Changing a nanobody step by step against a DnaA N-terminal domain

The target was a DnaA N-terminal domain-containing protein from Oceanobacillus. Its site was a largely helical surface where aromatic side chains lay among charged and polar ones.

Target sequence: MDVEQLWSEVLERIQQRIQKASYDTWFKNTKAVEMKDNLLIIETANEFQRDWLENRYKEQVEELLYVLTGERLKASFTIGEKMMMTSSTTEAHSQTKYIDVSDLLKKIENLERRVSELEKK

Starting nanobody: QVQLVESGGGLVQAGGSLRLSCAASGSISSIPYMGWYRQAPGKQRELVAAILSGGRTIYADSVKGRFTISRDNAKNTVYLQMNSLKPGDTAVYYCNLQGKSSSPEDEYWGQGTQVTVSS

Here is the predicted structure of the unmutated complex.
């Protein structure tokens, strides 16, 4: 079962368990992009989505992966566009590093945008 | 058992403001997620804004800069300050609270409050 099919099976099970509005908010636009060393990498659209999936749904996702595959797989949630740009240098070995870097970059980008707006005025 | 009481909706002219409130009562030990959704006629329910217990927030692009979400943990209450309202903000607004568990029974929805923005 390839990673796209596996993730589709997980999503089907989750969709049956939670309300449609919650599914649409947290899971509908996610996709599995690779499996490496028993780690399934799932791309999310933003930091809030990644953080919430990590805090509330990671354990349920890993349980479903075990039900579907018989293997103790881990899940990692990433932000697609930024993580794709740095994925080769961030094969880092810590989930906390991914989260911290993404959060910091977002804050920096927001501050830079606000400074630019102030300079125009 | 958790009960949600929404208030603050109503009719307002374009450019006006409303403040929505949603208070939770009952057996509430931890609510890491509080949020607001809205549903306009013929559309799907969509996220408007959400706030985590650590303070991280998210806003729909259509309301960013105009709406502010906040929470009062002592009162188990979430607020949505809605400024510069537009006719496109007309919808039923629902509060949504989620506990630590990913169990369906640890997710709560309000009954909805109508917001109508005219001319």
């Amino acid at each position: 079962m390839d990673v796209e099919q596996l993730w589709s099976e997980v999503l089907e099970r989750i969709q049956q368990r939670i309300q449609k509005a919650s599914y649409d908010t947290w899971f509908k636009n996610t996709k599995a992009v690779e499996m490496k060393d028993n780690l399934l990498i799932i791309e999310t659209a933003n930091e809030f989505q990644r953080d919430w999936l990590e805090n509330r749904y990671k354990e349920q996702v890993e349980e479903l992966l075990y039900v579907l595959t018989g293997e103790r797989l881990k899940a990692s949630f990433t932000i697609g566009e930024k993580m794709m740009m740095t994925s080769s240098t961030t094969e880092a070995h810590s989930q906390t590093k991914y989260i911290d870097v993404s959060d910091l970059l977002k804050k920096i980008e927001n501050l830079e945008r606000r400074v630019s707006e102030l300079e125009k005025k | 058992q958790v009960q949600l009481v929404e208030s603050g909706g109503g009719l307002v002219q374009a450019g006006g403001s409303l403040r929505l409130s949603c208070a939770a009562s009952g057996s509430i030990s931890s609510i890491p997620y509080m949020g607001w959704y809205r549903q306009a006629p013929g559309k799907q329910r969509e996220l408007v804004a959400a706030i985590l217990s650590g303070g991280r927030t998210i806003y729909a692009d259509s309301v960013k800069g105009r709406f502010t979400i906040s929470r009062d943990n002592a009162k188990n209450t979430v607020y949505l300050q809605m400024n510069s309202l537009k006719p496109g903000d007309t919808a039923v607004y629902y509060c949504n609270l989620q506990g630590k568990s990913s169990s369906p029974e640890d997710e709560y929805w309000g009954q909805g409050t109508q917001v109508t923005v005219s001319s």

All structures and binding changes here were computed from modelled interfaces, and none was measured. Residues are numbered sequentially along each chain, not by an antibody scheme.

At the start, the binder's CDR1 and CDR2 loops covered the target's Trp26, Phe48 and Trp52, CDR3 ran past the target's Arg56, and the framework met the stretch from Gln19 to Thr25. Each step altered the parent sequence, meaning the best design so far, and was compared with it.

The first step changed the binder's Pro32, which rested on the target's Trp52, to Ile. The predicted affinity trailed that of the parent sequence. The variant could not be placed reliably on the target, so no contacts explained the loss, though proline's rigid ring may have helped shape CDR1.

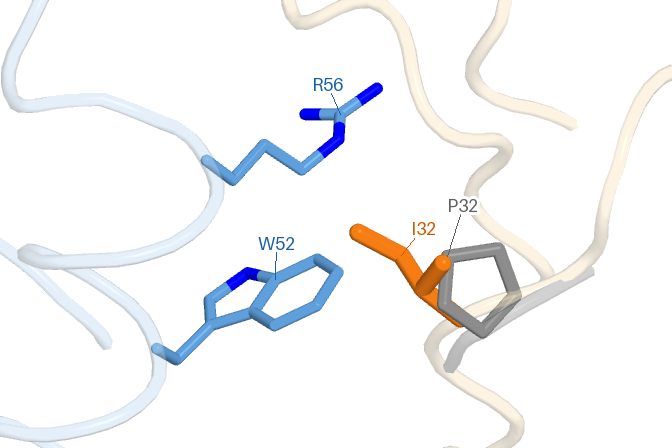
Pro32 to Ile beside the target's Trp52 and Arg56, with the old side chain gray, the new one orange and target residues blue. Here and below, any dashes link polar atoms that lie close in one sampled model; only those that persist from model to model count as bonds in the text.

Next came Arg56 to Ser and Ile58 to Asn in the binder's CDR2. Both old residues lay against the target's Phe48, and the arginine formed salt bridges with its Glu47 and Asp51. Predicted binding stayed about where it was, and the parent sequence was retained. Asn58 still met Phe48, while Ser56 only grazed it. The lost salt bridges may have been worth little, as is common for charge pairs exposed to water.

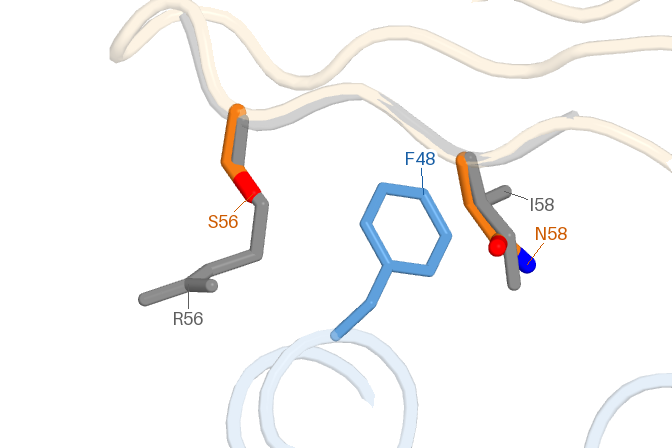
Arg56 to Ser and Ile58 to Asn near the target's Phe48.

The following step paired Thr57 to Phe with Gly99 to Ala. The binder's Thr57 brushed the target's Phe48, and its Gly99 made a backbone hydrogen bond to the target's Arg56. Carrying both changes, the binder was predicted to interact more weakly than the parent sequence. Its placement was uncertain, and either change could have been responsible.

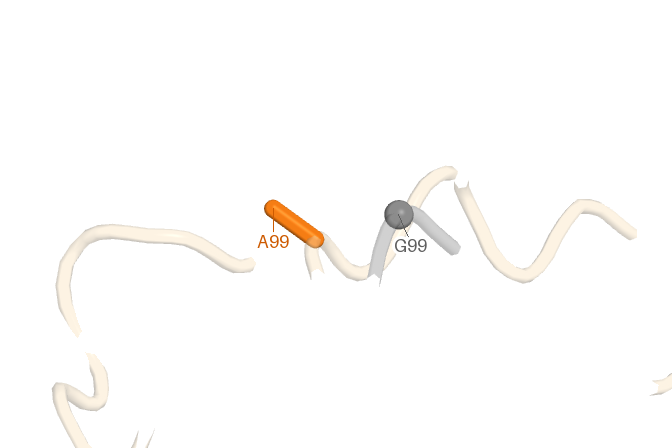
Gly99 to Ala, with no target residue close enough to be drawn.

Gly99 to Arg was then combined with Glu107 to Ile, replacing the same glycine and a binder glutamate that hydrogen-bonded to the target's Ser22. The computed affinity fell far below that of the parent sequence, and no dependable complex emerged. Isoleucine's side chain cannot hydrogen-bond, and arginine is much bulkier than glycine, but their effects could not be separated.

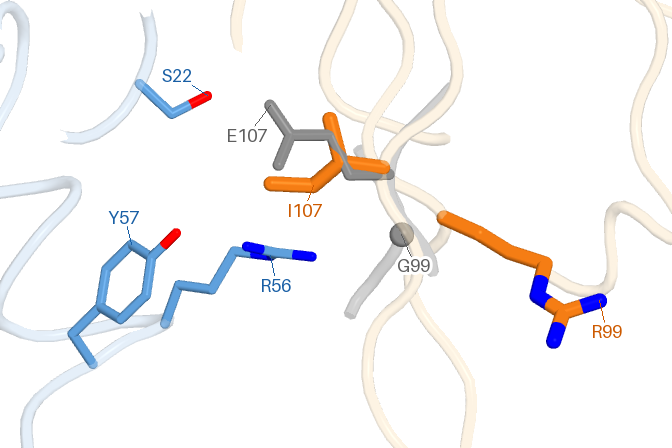
Gly99 to Arg and Glu107 to Ile with the target's Ser22, Arg56 and Tyr57.

Another step made Ser103 to Thr and Glu107 to Trp. The binder's Ser103 lightly touched the target's Arg56, and its Glu107 again started out bonded to Ser22. With this pair, predicted binding got much worse, and the binder found no clear position. A large ring may have fitted poorly at 107, although the threonine could also have contributed.

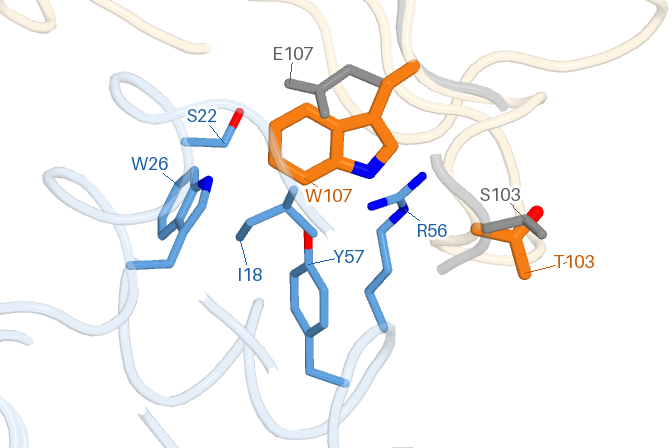
Ser103 to Thr and Glu107 to Trp among the target's Ile18, Ser22, Trp26, Arg56 and Tyr57.

The binder's Arg56 was then changed to Gly, removing the side chain that reached the target's Glu47, Phe48 and Asp51. The modelled interaction roughly matched that of the parent sequence, which stayed in place. Only a glancing contact with Phe48 remained, again suggesting that the salt bridges added little overall.

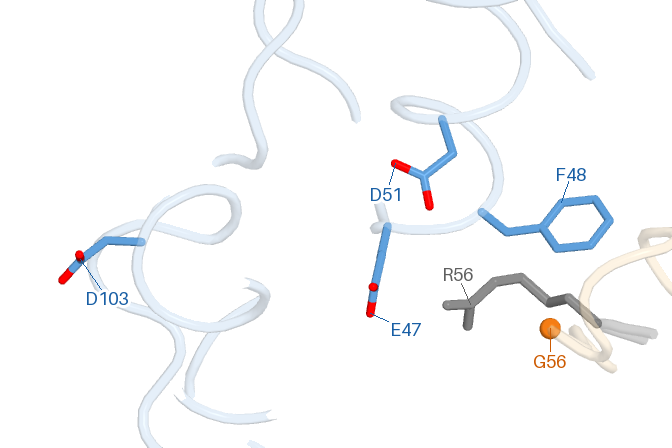
The binder's Arg56 to Gly near the target's Glu47, Phe48 and Asp51.

Arg56 to Phe replaced the same salt-bridging binder residue with an aromatic ring. The affinity predicted for this change trailed that of the parent sequence. No trustworthy arrangement was found to show why. Since glycine had been tolerated, the lost charge alone seemed an unlikely cause.

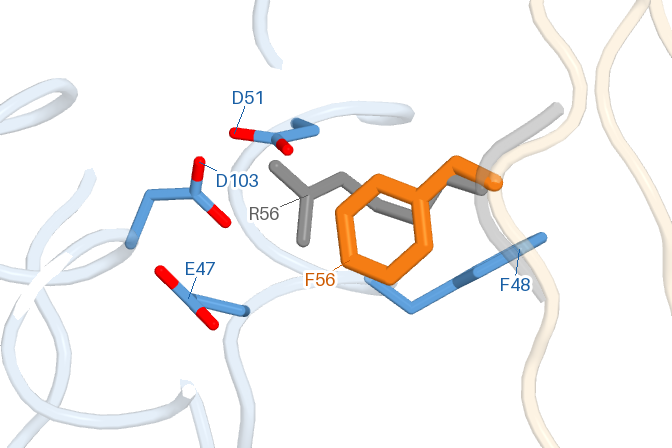
The binder's Arg56 to Phe near the target's Glu47, Phe48 and Asp51.

Gly99 to Ala returned alongside Ser102 to Ala. The binder's glycine bonded to the target's Arg56, while its serine lay against Arg56 and Tyr57 and hydrogen-bonded to Gln60. Here, computed binding got worse, and the model did not settle on a complex. Losing the serine hydroxyl may have mattered, but Ala99 had now appeared in two weaker variants.

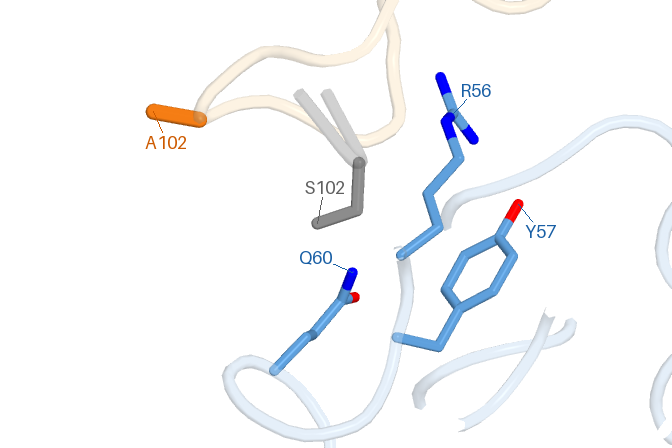
Ser102 to Ala beside the target's Arg56, Tyr57 and Gln60.

Gly99 to Lys then altered only the binder glycine whose backbone held the target's Arg56. Carrying it, the binder formed a far weaker predicted interaction than the parent sequence, with no reliable placement. A change here was thus enough to do harm, perhaps because glycine permits backbone shapes that other residues adopt poorly.

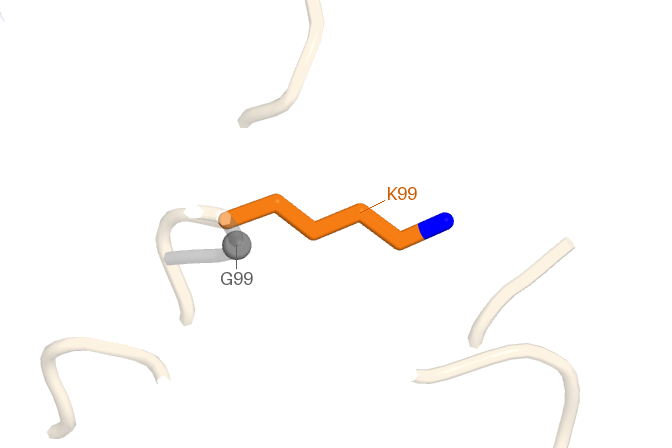
Gly99 to Lys, with no target residue near enough to be shown.

The next step changed Gly54 to Trp in the binder's CDR2, where the glycine had no steady contact with the target. The predicted affinity exceeded that of the parent sequence. The tryptophan settled against the target's Asp51 and Asn55, and its broad ring probably added buried surface, enough to outweigh a backbone hydrogen bond lost between the binder's Asp106 and the target's Arg56. This variant became the parent sequence.

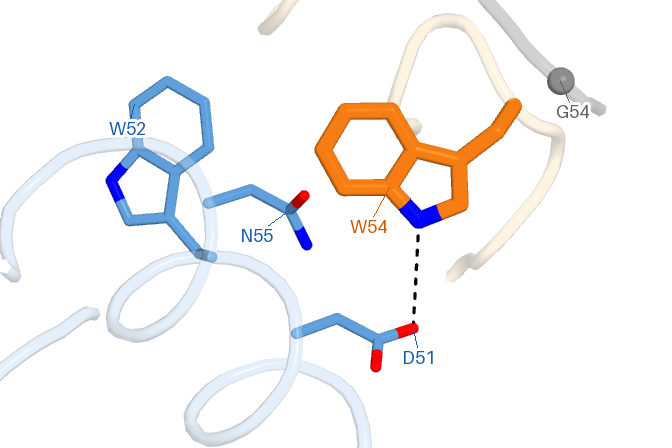
Gly54 to Trp beside the target's Asp51, Trp52 and Asn55.

Leu52 to Arg altered a binder residue nestled against the target's Phe48 and Trp52. With this change, modelled binding got worse. The arginine kept Phe48 and gained a salt bridge to Asp51, but left Trp52. The binder also shifted, regaining the Asp106 bond while its Leu47 parted from the target's Thr25. A charge pair was apparently a poor trade for nonpolar contact between aromatic rings.

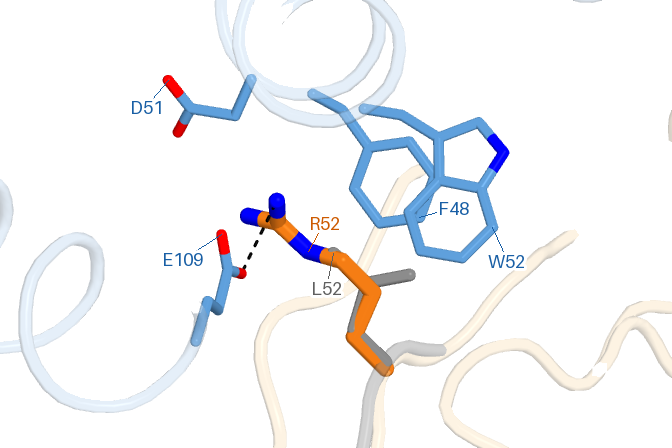
Leu52 to Arg among the target's Phe48, Asp51 and Trp52.

Then came Ala50 to Gly with Arg56 to Tyr. The binder's Ala50 touched the target's Phe48, and its Arg56 kept its salt bridges while lying near the like-charged target Arg50. The predicted interaction about matched that of the parent sequence, so neither change was kept. Tyr56 lay against Glu47 and Phe48, Gly50 scarcely reached Phe48, and the contact between Leu47 and Thr25 lapsed. Relief from repulsion may have offset these losses and the missing salt bridges.

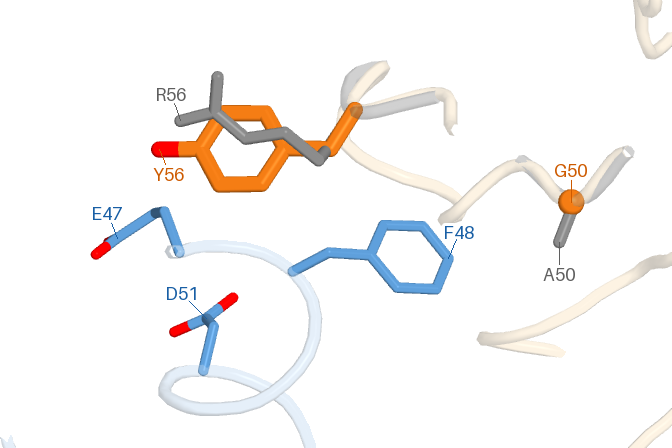
Ala50 to Gly and Arg56 to Tyr near the target's Glu47, Phe48 and Asp51.

Pro104 to Trp changed a CDR3 residue that only skimmed the target's Arg17. The computed affinity surpassed that of the parent sequence. The tryptophan lodged among the target's Ile14, Arg17, Ile18, Tyr57, Gln60 and Leu64, a largely nonpolar pocket that likely rewarded a big, flat ring. The binder's Ser102 left Tyr57, but new backbone hydrogen bonds joined it to Gln60 and Ser103 to the target's Arg56. Trp104 was carried forward with Trp54.

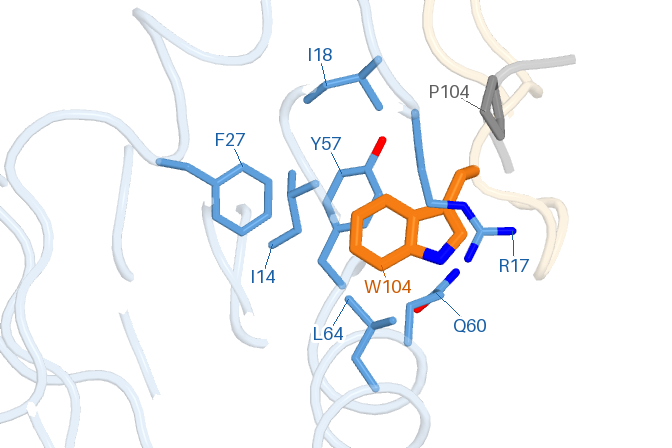
Pro104 to Trp among the target's Ile14, Arg17, Ile18, Tyr57, Gln60 and Leu64.

Gly99 to Asp put a negative charge on the binder residue whose backbone bonded to the target's positive Arg56. Predicted binding got much worse. The aspartate made only faint contact with that arginine, the backbone bond vanished, and the binder's Glu107 slipped off the target's Gln19. Since both charges had fared badly here, loop shape seemed a likelier cause than electrostatics.

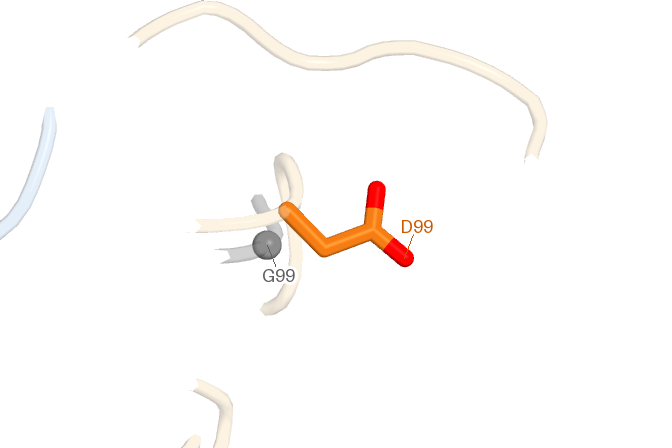
Gly99 to Asp, with no target residue within drawing range.

Ser102 to Gln was next paired with Glu107 to Ser. The binder's Ser102 made a backbone hydrogen bond to the target's Gln60, and its Glu107 touched Gln19 and bonded to Ser22. Carrying these changes, the binder was predicted to interact more strongly than the parent sequence. Gln102 kept the backbone bond, and Ser107 hardly reached Ser22. Meanwhile the binder's Ser103 gained a backbone bond to Gln60, and its Glu105 moved against Gln19 and bonded to that residue's backbone. The gain may have come from the loop resettling, though neither change could be credited alone. Both entered the parent sequence.

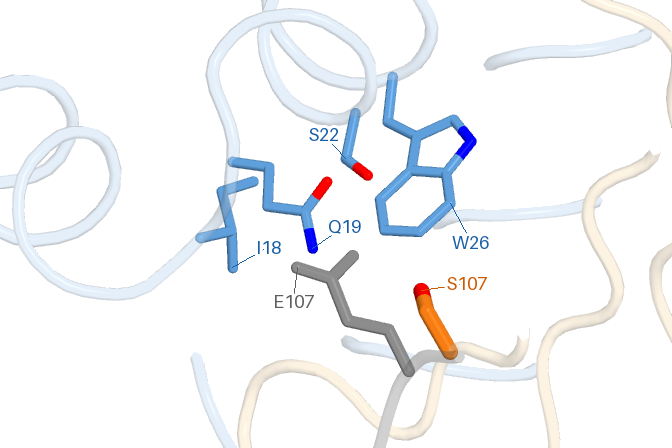
Glu107 to Ser near the target's Ile18, Gln19, Ser22 and Trp26.

Tyr33 to Phe removed the hydroxyl from a CDR1 residue that lay against the target's Trp26, Phe48 and Trp52 and by now hydrogen-bonded to Trp26. The predicted affinity fell far short of that of the parent sequence. The ring kept its neighbours, but the hydrogen bond disappeared, as did the contact between the binder's Leu47 and the target's Thr25. In this setting, the bond probably helped seat the binder.

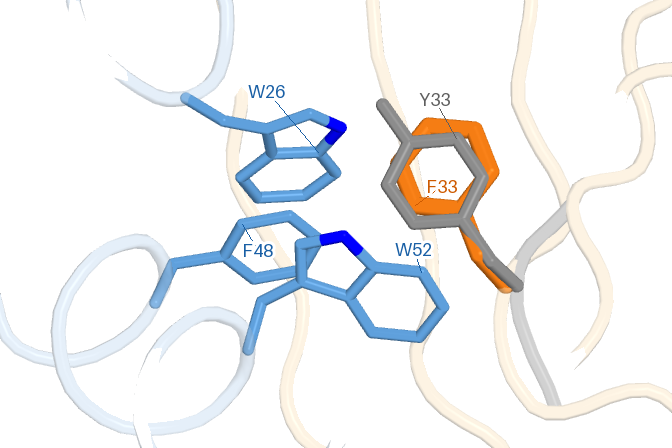
Tyr33 to Phe among the target's Trp26, Phe48 and Trp52.

Tyr33 to Phe was then combined with Ser107 to Glu, replacing the tyrosine bonded to the target's Trp26 and a binder serine that just grazed Ser22. Computed binding stayed about level, and the parent sequence was retained. Phe33 again lacked the bond, but Glu107 bonded to Ser22 and the backbone of Gln19. The framework contacts also rearranged, with the binder's Tyr37 moving its hydrogen bond from Thr25 to Trp26. Restoring the glutamate thus made up for Phe33, possibly through these substitute bonds.

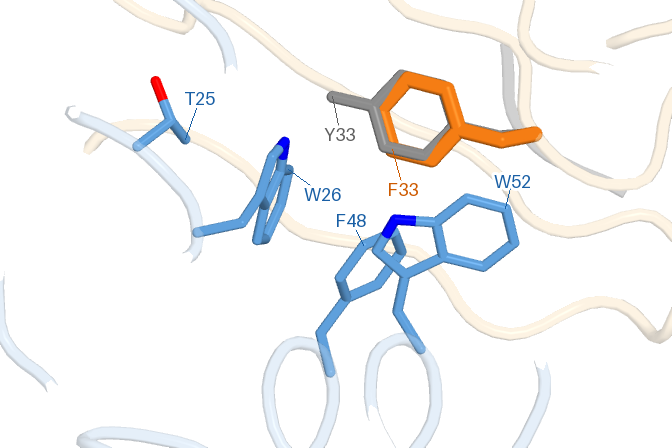
Tyr33 to Phe with the target's Thr25, Trp26, Phe48 and Trp52.

Trp104 to Tyr put a smaller aromatic residue where the binder's tryptophan filled the pocket around the target's Ile14, Ile18 and Leu64 and made a backbone bond to Tyr57. The modelled interaction was far weaker than that of the parent sequence, and the variant could not be positioned with confidence. Tyrosine may have filled the pocket poorly or brought its hydroxyl into nonpolar surroundings.

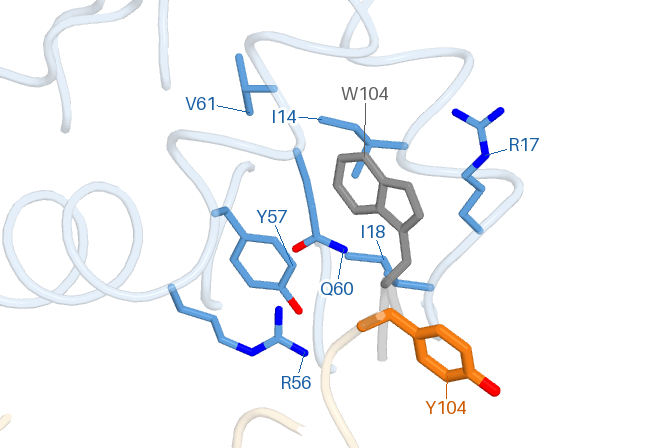
Trp104 to Tyr among the target's Ile14, Arg17, Ile18, Tyr57, Gln60 and Val61.

The best design overall carried Gly54 to Trp, Ser102 to Gln, Pro104 to Trp and Glu107 to Ser. It was predicted to bind far better than the starting nanobody, through a confidently modelled interface.

Final sequence: QVQLVESGGGLVQAGGSLRLSCAASGSISSIPYMGWYRQAPGKQRELVAAILSWGRTIYADSVKGRFTISRDNAKNTVYLQMNSLKPGDTAVYYCNLQGKSQSWEDSYWGQGTQVTVSS

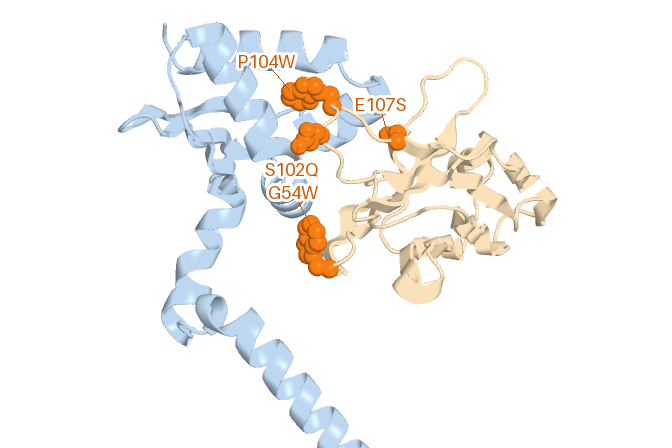
The whole final complex, with the target pale blue, the binder pale orange and side chains that differ from the start as orange spheres.

The predictions favored a binder that covered the target's nonpolar surfaces: tryptophan at 104 in the pocket by Ile14, Ile18 and Leu64, leucine at 52 against Phe48 and Trp52, and tyrosine at 33 reaching Trp26. A second tryptophan, at 54, extended the interface over Asp51 and Asn55. They also favored keeping the binder's Pro32 and Gly99, with CDR3 making backbone hydrogen bonds to the target's Arg56 and Gln60. Gln102 and Ser107 were favored as a pair, while the salt bridges from binder position 56 appeared dispensable.

The changes the predictions disfavored were any tested replacement of Gly99, isoleucine at 32, arginine at 52, phenylalanine at 56 and tyrosine at 104. Bulky nonpolar residues at 107 were also suspect, though tested only alongside other changes, and phenylalanine at 33 was tolerated only when glutamate returned at 107.